Target, a putative enzyme related to lactoylglutathione lyase from Microbacteriaceae (possibly one domain of it): MFSSTTAVPSFSVDDLDAAKSFYGETLGLKVELTEMGTLTLHFGGGGEGFVYPKPDHVPATFTVLNFVVDDVEAAVDDLNARGVTTKIYGDDVSGMQTDEKGIVRGDDGAGFIAWFRDPAGNVLAVLSAS
Binder, a nanobody (VHH), as it stands at the start: QVQLQESGGGLVQSGGSLRLSCAASRNLSDALSMGWYRQAPGNQRELVASILPFNITIYVDSVKGRFTISRDIAENTVYLQMNSLNPEDTAVYYCKGDWDEGTEIVAYWGKGTQVTVSS

Predicted structure:
């Protein structure tokens, strides 16, 4: 039924101005505030995301966006330089084996990953393909 | 209440193979980490292998190339394929899972399965 349909992911935040600054300025995405009072995020490759303000926002307990990059270590360094903490798991999750910056380095070409949060507490990830 | 049930342990000769299974009652697809740990008598429990989202896997150095962790989402089961076993691999093997509950990260342990490698 929907195999040829375009889908647009969406999630909520509690402070739309903080979200606009984070996704636009900190993450470097093209971000537009719509007349409806929502944000459109433009991803590499042409996809879009839809962010709406929700006064009673509760952060998801799962990753809402995964950014696939060539170099996770460089991306993590850039995030930390811009004030984004990437060590949000690790002390409580022994199997992750995160380093001081929160990077998990997979074995046998499995790739790297790190997690961080937006200002609304949503969980995001940066990862490399294997 | 999450349950993890290990199986597949037993006695095997040096150089042999075993496959451990860990059946979970909670959905594995949203786990932060699933892993195998082992504890020999008199030692602390140590990580053996873990599998994270996007099949990112981690192994302790002593098992690299010999052990493979995997999971089957449809069967809701994590596996540990253990090849080229030696007596130093003798231990109780435990399955562990970690989930983000929002306000806390919760961990669950299985009861363990004994692996004994004879010379």
């Amino acid at each position: 039924m929907f195999s040829s349909t375009t889908a647009v992911p969406s999630f909520s935040v509690d402070d739309l101005d903080a979200a606009k600054s984070f996704y636009g300025e900190t993450l470097g995405l093209k971000v537009e505030l719509t007349e409806m009072g929502t944000l459109t995020l433009h991803f590499g490759g042409g996809g879009e995301g839809f962010v709406y303000p929700k006064p009673d926002h509760v952060p998801a307990t799962f990753t809402v966006l995964n950014f696939v990059v060539d170099d996770v270590e460089a991306a993590v360094d850039d995030l930390n330089a811009r004030g984004v903490t990437t060590k949000i798991y690790g002390d409580d999750v022994s199997g992750m084996q995160t380093d001081e910056k929160g990077i998990v380095r997979g074995d046998d070409g499995a790739g790297f990953i790190a997690w961080f949060r937006d200002p609304a507490g949503n969980v995001l990830a940066v990862l490399s393909a294997s | 209440q999450v349950q993890l049930q290990e199986s597949g342990g037993g006695l095997v000769q040096s150089g042999g193979s075993l496959r451990l299974s860990c059946a979970a009652s909670r959905n594995l697809s949203d786990a932060l980490s699933m892993g195998w740990y082992r504890q020999a008598p008199g030692n602390q429990r140590e990580l053996v292998a873990s599998i994270l989202p996007f099949n990112i896997t981690i192994y302790v150095d002593s098992v690299k190339g010999r052990f493979t962790i995997s999971r089957d989402i449809a069967e809701n089961t994590v596996y540990l394929q253990m090849n080229s076993l030696n007596p130093e691999d003798t231990a109780v093997y435990y399955c562990k899972g970690d989930w983000d509950e929002g306000t806390e990260i919760v961990a669950y342990w299985g009861k363990g399965t004994q692996v004994t490698v004879s010379s």

Every structure and every binding outcome described here comes from computation, not from an experiment, so each effect on affinity is a prediction. Residues are numbered sequentially along each chain shown.

The site on the target combines a hydrophobic patch with a polar rim. The patch includes the target's F112, I113, W115 and L127, with N66 beside them. Around it run loops that contribute T61 and F62, then Y89, then the stretch from D92 to Q97, and finally V104 to D108 with A110 and G111.

The nanobody meets this surface with all three CDRs and some framework. In CDR1, the binder's L32 lies against the target's Y89 and M96. In CDR2, the binder's F54 reaches the target's N66 and L127, P53 covers W115, and I56 sits on G111 and I113. The binder's T57 and Y59 both make backbone hydrogen bonds to the target's D107, which also forms a salt bridge with the binder's K64. In CDR3, the binder's K96 hydrogen-bonds to the target's S94, D98 rests against V93, D100 hydrogen-bonds to Y89, and I105 touches Y89 and V93. The binder's Y37 and S50 add hydrogen bonds around the target's S94 and G95.

## D100Y

The first variant replaces an aspartate in the binder's CDR3 with tyrosine. It ranks lower than the starting design, which remains the running best.

In the starting design, the binder's D100 hydrogen-bonds to the target's Y89. The new Y100 keeps a hydrogen bond to Y89 and also lies against the target's T61. Elsewhere, though, the binder's L32 loses its contact with Y89, and P53 loses its contact with W115. A plausible reading is that the much larger side chain gains local surface at the expense of hydrophobic contacts in the other loops.

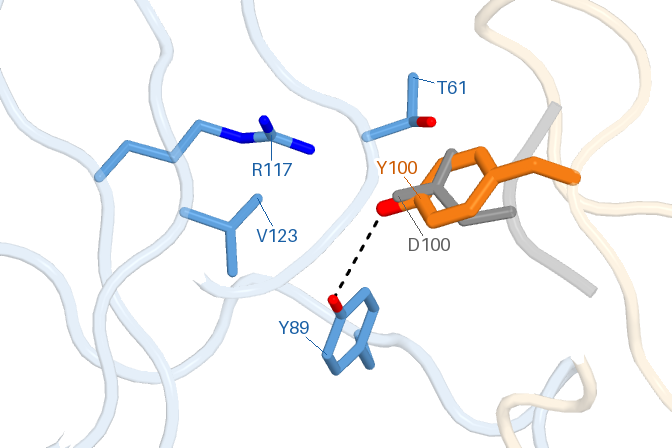
Close-up of D100Y, with the old side chain in gray, the new one in orange and the target's T61, Y89, R117 and V123 in blue. Here and below, any dashes link polar atoms that lie close in one sampled model; some don't hold up in repeat predictions, and the text doesn't count them.

## L32F

This variant changes a leucine in the binder's CDR1 to phenylalanine. Predicted affinity decreases sharply, and the starting design is still the running best.

The binder's L32 sits between CDR1 and the target's Y89 and M96, a hydrophobic contact with a hydrophobic side chain. Phenylalanine is hydrophobic too, so polarity is not the issue. The model cannot place the variant with confidence, which leaves no new contacts to interpret. The likeliest problem is size: the flat ring is bulkier than leucine and may not fit the space available.

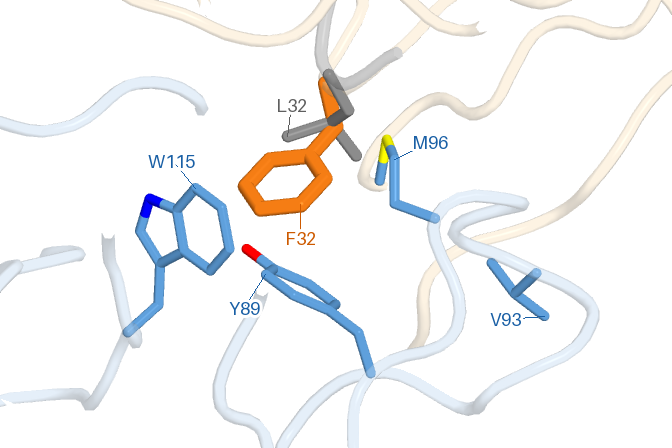
Close-up of L32F, with the target's Y89, V93, M96 and W115.

## I56M + D98I

Two replacements come together here: isoleucine to methionine at position 56 in the binder's CDR2, and aspartate to isoleucine at position 98 in its CDR3. The pair is expected to be a far weaker binder, and the running best does not change.

The binder's I56 rests on the target's G111 and I113, while D98 lies against V93 near the polar S94. The variant has no reliably modelled pose, so the fate of either contact is unknown. Methionine is longer and more flexible than isoleucine, and isoleucine at 98 removes a negative charge. Either change could matter, and this variant cannot separate them.

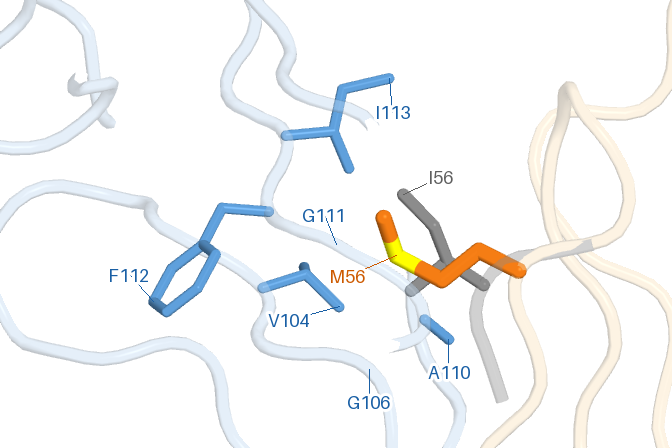
Close-up of I56M, with the target's V104, G106, A110, G111, F112 and I113.

## D100N

Position 100 of the binder's CDR3 is changed again, this time from aspartate to asparagine. By the model, this variant is much less likely to bind, and the starting design is kept.

The binder's D100 hydrogen-bonds to the target's Y89. Asparagine is almost the same size and can also hydrogen-bond, but it carries no charge. The modelled complex is too uncertain to show what N100 does. Loss of the negative charge is the plainest chemical difference, and so the most reasonable suspect.

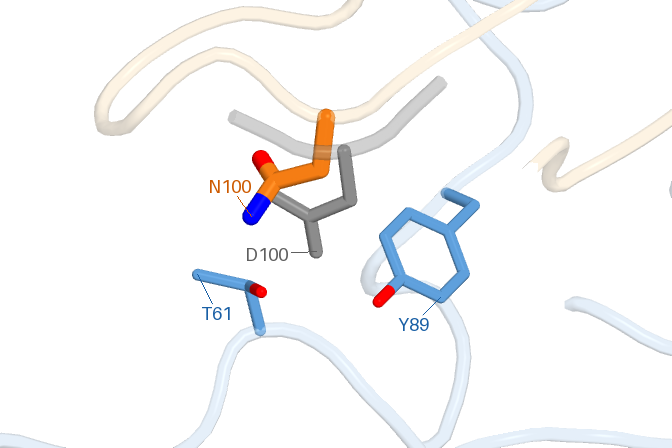
Close-up of D100N, the variant laid onto the earlier design's pose, with the target's T61 and Y89.

## I56V + D100N

The same asparagine at 100 is now joined by valine in place of isoleucine at position 56 of the binder's CDR2. The variant ranks far lower than the running best, which is unchanged.

Valine keeps the branched, hydrophobic character of I56 but is one carbon shorter, so it should cover less of the target's G111 and I113. No dependable pose is available to confirm that. Since D100N alone already ranks far lower, the result says little about valine itself.

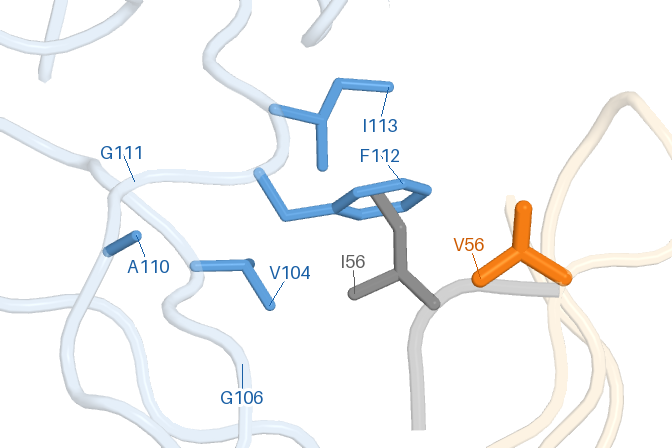
Close-up of I56V, with the target's V104, G106, A110, G111, F112 and I113.

## W99F + G102P

Both replacements fall in the binder's CDR3: tryptophan to phenylalanine at 99, and glycine to proline at 102. Together they are expected to enhance affinity, and the pair is carried forward as the new running best.

Direct contacts do not account for the gain. Position 99 has no steady contact with the target before or after, and position 102 only grazes the target's T61 in both cases. What changes is their neighbour: the binder's D100 gives up its hydrogen bond to the target's Y89 and settles against T61 instead. Proline is more rigid than glycine, so a better-ordered loop is one possible explanation, but the two replacements are never tested apart.

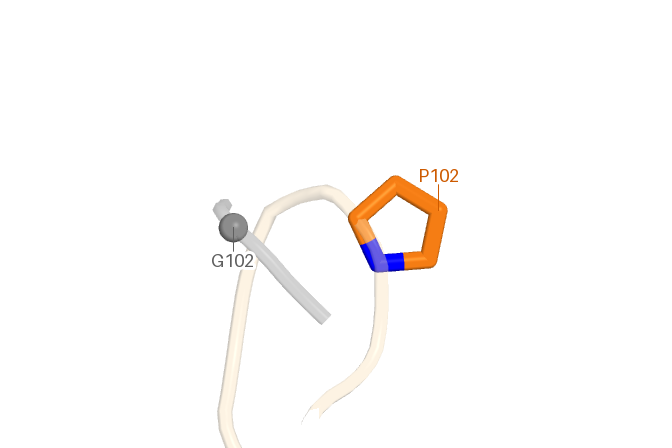
Close-up of G102P, the old binder laid onto the new pose, with no target residue close enough to be drawn.

## N55V + D98S

Here asparagine becomes valine at position 55 in the binder's CDR2, and aspartate becomes serine at position 98 in its CDR3. The variant is predicted to bind far more weakly, and the running best stays in place.

The binder's N55 makes only slight contact with the target's A110. D98 is much busier: it rests against the target's V93 and its side chain hydrogen-bonds to both the backbone and the side chain of S94. The model finds no trustworthy arrangement for the variant. Serine is shorter and uncharged, so it may fail to replace those hydrogen bonds, although valine at 55 could also contribute.

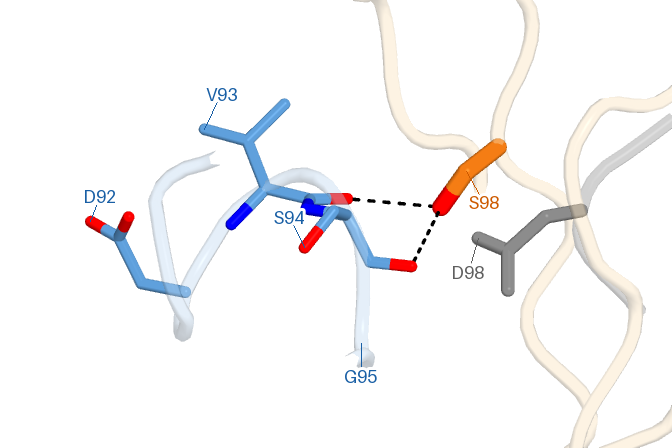
Close-up of D98S, with the target's D92, V93, S94 and G95.

## I56Y

This variant puts tyrosine in place of isoleucine at position 56 of the binder's CDR2, with no other change. It ranks far lower, and the running best is retained.

In the running best, the binder's I56 still sits on the target's G111 and I113. Tyrosine is considerably larger and brings a polar hydroxyl to a contact that is otherwise hydrophobic. Its position cannot be modelled with confidence, but poor fit is a sensible inference. Because this replacement stands alone, the predicted loss belongs to position 56.

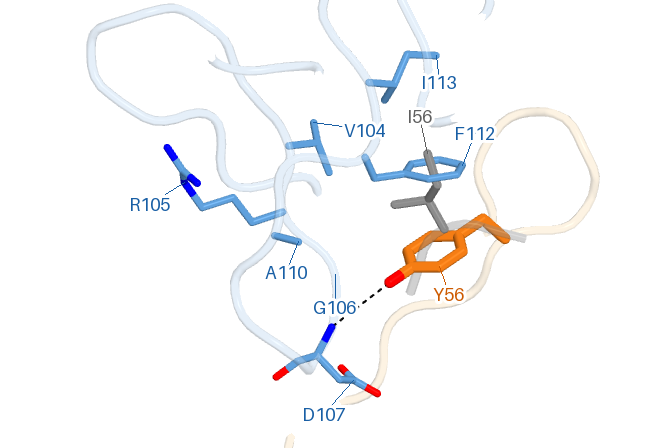
Close-up of I56Y, with the target's V104, R105, G106, D107, A110, F112 and I113.

## S33F + T57V

Serine 33 in the binder's CDR1 becomes phenylalanine, and threonine 57 in its CDR2 becomes valine. The pair is expected to reduce affinity greatly, so the running best carries on unaltered.

The binder's S33 lies against the target's S94 and its side chain hydrogen-bonds to that residue's backbone. T57 pairs with D107 backbone to backbone, an interaction that valine could in principle keep. No settled pose emerges for the variant. Phenylalanine at 33 is the more drastic change, swapping a small polar group for a large ring that cannot make the hydrogen bond, but the separate contributions remain unresolved.

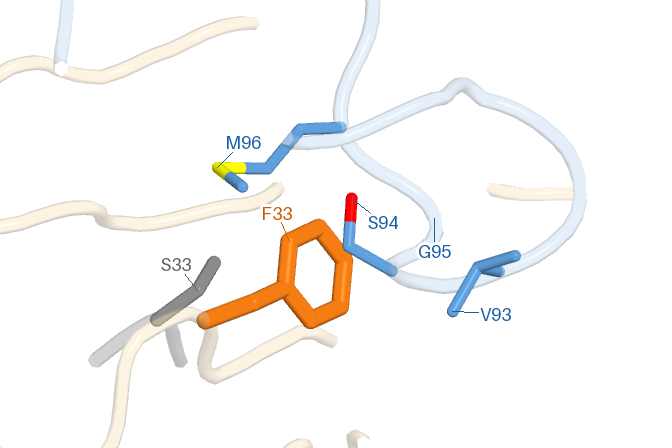
Close-up of S33F, with the target's V93, S94, G95 and M96.

## I58T

A single replacement in the binder's CDR2 turns isoleucine 58 into threonine. The variant ranks higher and becomes the new running best.

The binder's I58 lies against the target's V104. T58 gives up that firm contact for light touches on G95, V104, R105, G106 and D107. Meanwhile, the binder's D100 gains contact with the target's F62. Contacts at position 58 alone would not predict an improvement. Threonine is smaller and more polar, which may suit a neighbourhood containing charged R105 and D107, but that remains a tentative explanation.

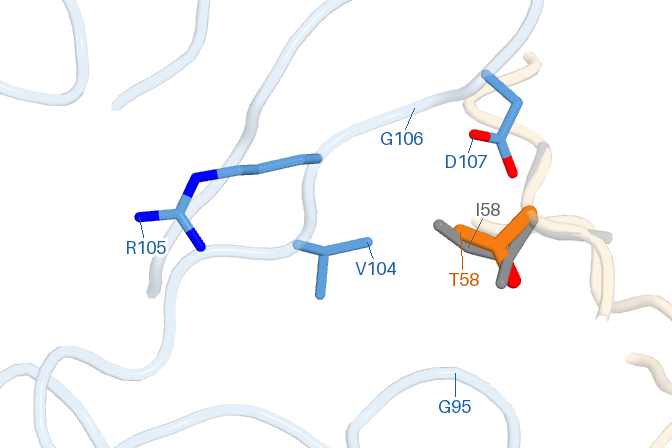
Close-up of I58T, with the target's G95, V104, R105, G106 and D107.

## S33F + D100N

Phenylalanine at 33 in the binder's CDR1 returns, now paired with asparagine at 100 in CDR3. Predicted affinity falls heavily, and the running best holds.

This time the new contacts can be read. The binder's F33 lies against the target's G95 and M96, having lost the serine's hydrogen bond and contact at S94. The binder's Y37 and S50 also lose their contacts with S94. N100 still touches T61, but the hydrogen bond to T61 and the contact with F62 that D100 made are gone. The binder's I105 gains Y89, which is evidently not enough. The large ring at 33 probably disturbs the polar cluster around S94, while the asparagine may add its own cost.

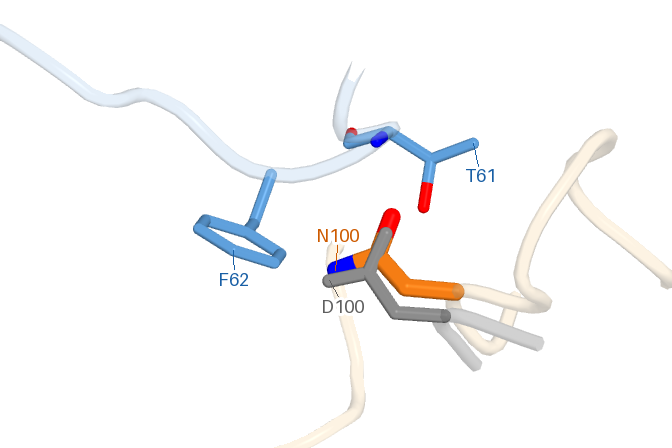
Close-up of D100N, with the target's T61 and F62.

## D100Y in the current background

Tyrosine at position 100 of the binder's CDR3 is tried once more, now alongside F99, P102 and T58. In this setting the variant is expected to be a stronger binder, and it becomes the running best.

The binder's D100 hydrogen-bonds to the target's T61 and lies against T61 and F62. Y100 loses the hydrogen bond but keeps both neighbours. An aromatic ring offers more surface to F62 than a short acidic side chain does, which probably favours the exchange. The same replacement ranked lower in the starting design, where it touched T61 and Y89, so its value appears to depend on the surrounding loop.

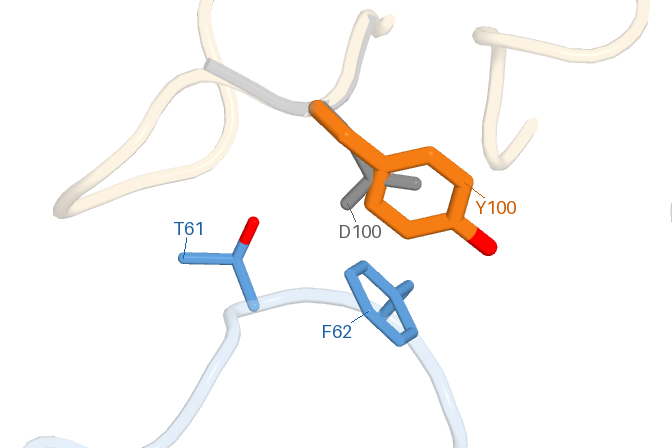
Close-up of D100Y, with the target's T61 and F62.

## S50R

Serine 50 in the binder's CDR2 is replaced by arginine. The model makes this variant much less likely to bind, and the running best is not displaced.

The binder's S50 is a small residue resting against the target's S94. Arginine is long and positively charged, and the model gives no confident account of where it goes. Its bulk is the simplest explanation for the predicted loss in such a close contact.

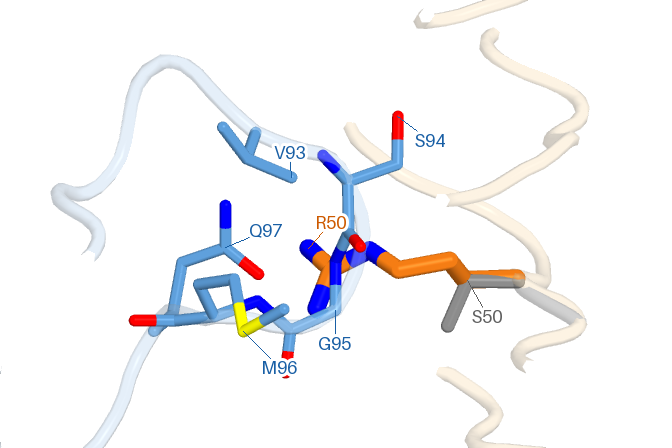
Close-up of S50R, the variant laid onto the earlier design's pose, with the target's V93, S94, G95, M96 and Q97.

## I56L + K96L

Two leucines enter together, one for isoleucine 56 in the binder's CDR2 and one for lysine 96 in its CDR3. The variant ranks far lower than the running best, which stays as it is.

The whole binding pose shifts. The binder's L56 moves from the target's G111 and I113 to F112. K96, whose side chain hydrogen-bonds to the backbone of D92, becomes a leucine lying against S94. The binder's L32 loses V93, and S33 loses its contact and hydrogen bond at S94. Leucine at 96 cannot replace the lysine's hydrogen bond or charge, but the shift cannot be assigned to either replacement alone.

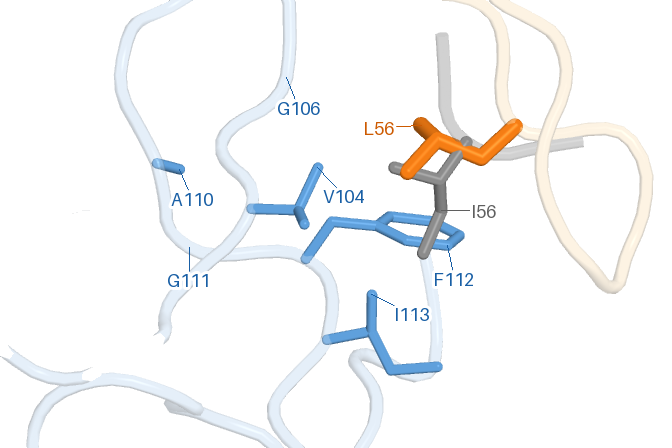
Close-up of I56L, with the target's V104, G106, A110, G111, F112 and I113.

## I56E + T57Y

Adjacent residues in the binder's CDR2 change together: isoleucine 56 to glutamate and threonine 57 to tyrosine. The expected result is a much weaker binder, and the running best remains.

Glutamate would bring a negative charge to the hydrophobic contact that the binder's I56 makes with the target's G111 and I113, with acidic D107 nearby. That is a poor chemical match. Tyrosine at 57 is also far bulkier than threonine, whose backbone pairs with D107. With no reliable pose, the share of each stays open.

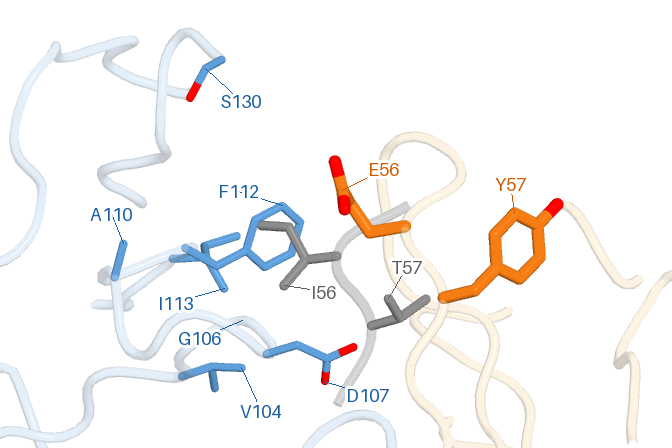
Close-up of I56E and T57Y, with the target's V104, G106, D107, A110, F112, I113 and S130.

## S50P

Proline takes the place of serine at position 50 in the binder's CDR2. The variant ranks about level with the running best, so it is not carried forward.

The binder's P50 keeps the contact with the target's S94 and adds G95. The binder's L47 also reaches S94, and K96 gains a hydrogen bond there, while L52 loses W115. These gains and losses may roughly cancel. Proline is compact, which fits the idea that this position tolerates small side chains.

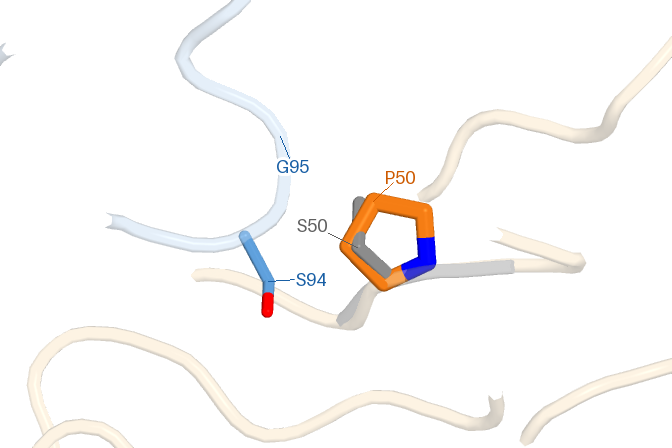
Close-up of S50P, with the target's S94 and G95.

## The final design

The overall best is the starting nanobody with W99F, G102P, I58T and D100Y: QVQLQESGGGLVQSGGSLRLSCAASRNLSDALSMGWYRQAPGNQRELVASILPFNITTYVDSVKGRFTISRDIAENTVYLQMNSLNPEDTAVYYCKGDFYEPTEIVAYWGKGTQVTVSS

It is predicted to bind far better than the starting design, and its modelled interface is confident.

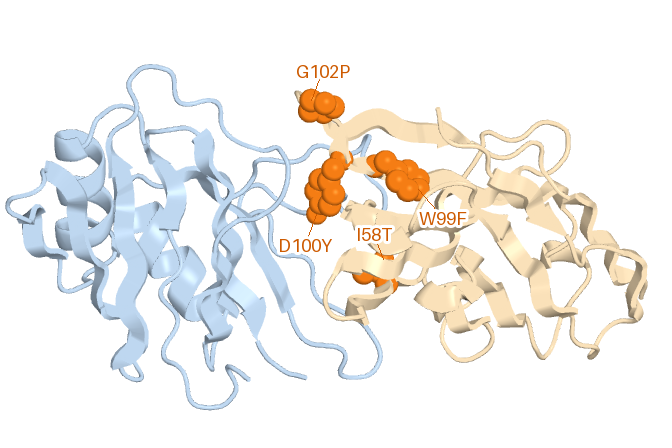
The whole final complex, with the target in pale blue, the binder in pale orange and the side chains that differ from the start shown as orange spheres.

## What this target wants from a binder

The predictions favor a hydrophobic core from CDR1 and CDR2. In the final model, the binder's L32 meets the target's Y89, V93, M96 and W115, and L52, P53 and F54 cover the patch around M96, W115, I113 and L127. Leucine is the safer choice at 32, since phenylalanine alone ranks far lower.

Position 56 favors isoleucine, set against the target's G111 and I113. Tyrosine fails there by itself; methionine, valine, leucine and glutamate also rank far lower, but only in pairs. Position 58 favors threonine over isoleucine, for reasons the contacts leave unclear.

Around the target's S94, the predictions favor small or polar side chains. Position 50 accepts serine or proline but not arginine. Serine at 33 and aspartate at 98 both hydrogen-bond to S94, and replacing either coincides with large predicted losses, always alongside another change. Lysine at 96 reaches the target's D92 and is best kept, with the same caution. So is threonine at 57, whose backbone pairs with D107, next to K64's salt bridge to the same residue.

Position 100 depends on context. Asparagine is disfavored wherever it appears. Tyrosine helps only once F99, P102 and T58 are present, when it lies against the target's T61 and F62. The wider lesson is to protect the hydrophobic core and the polar contacts at S94 and D107, avoid bulk where the fit is close, and retest a promising side chain when the loop around it changes.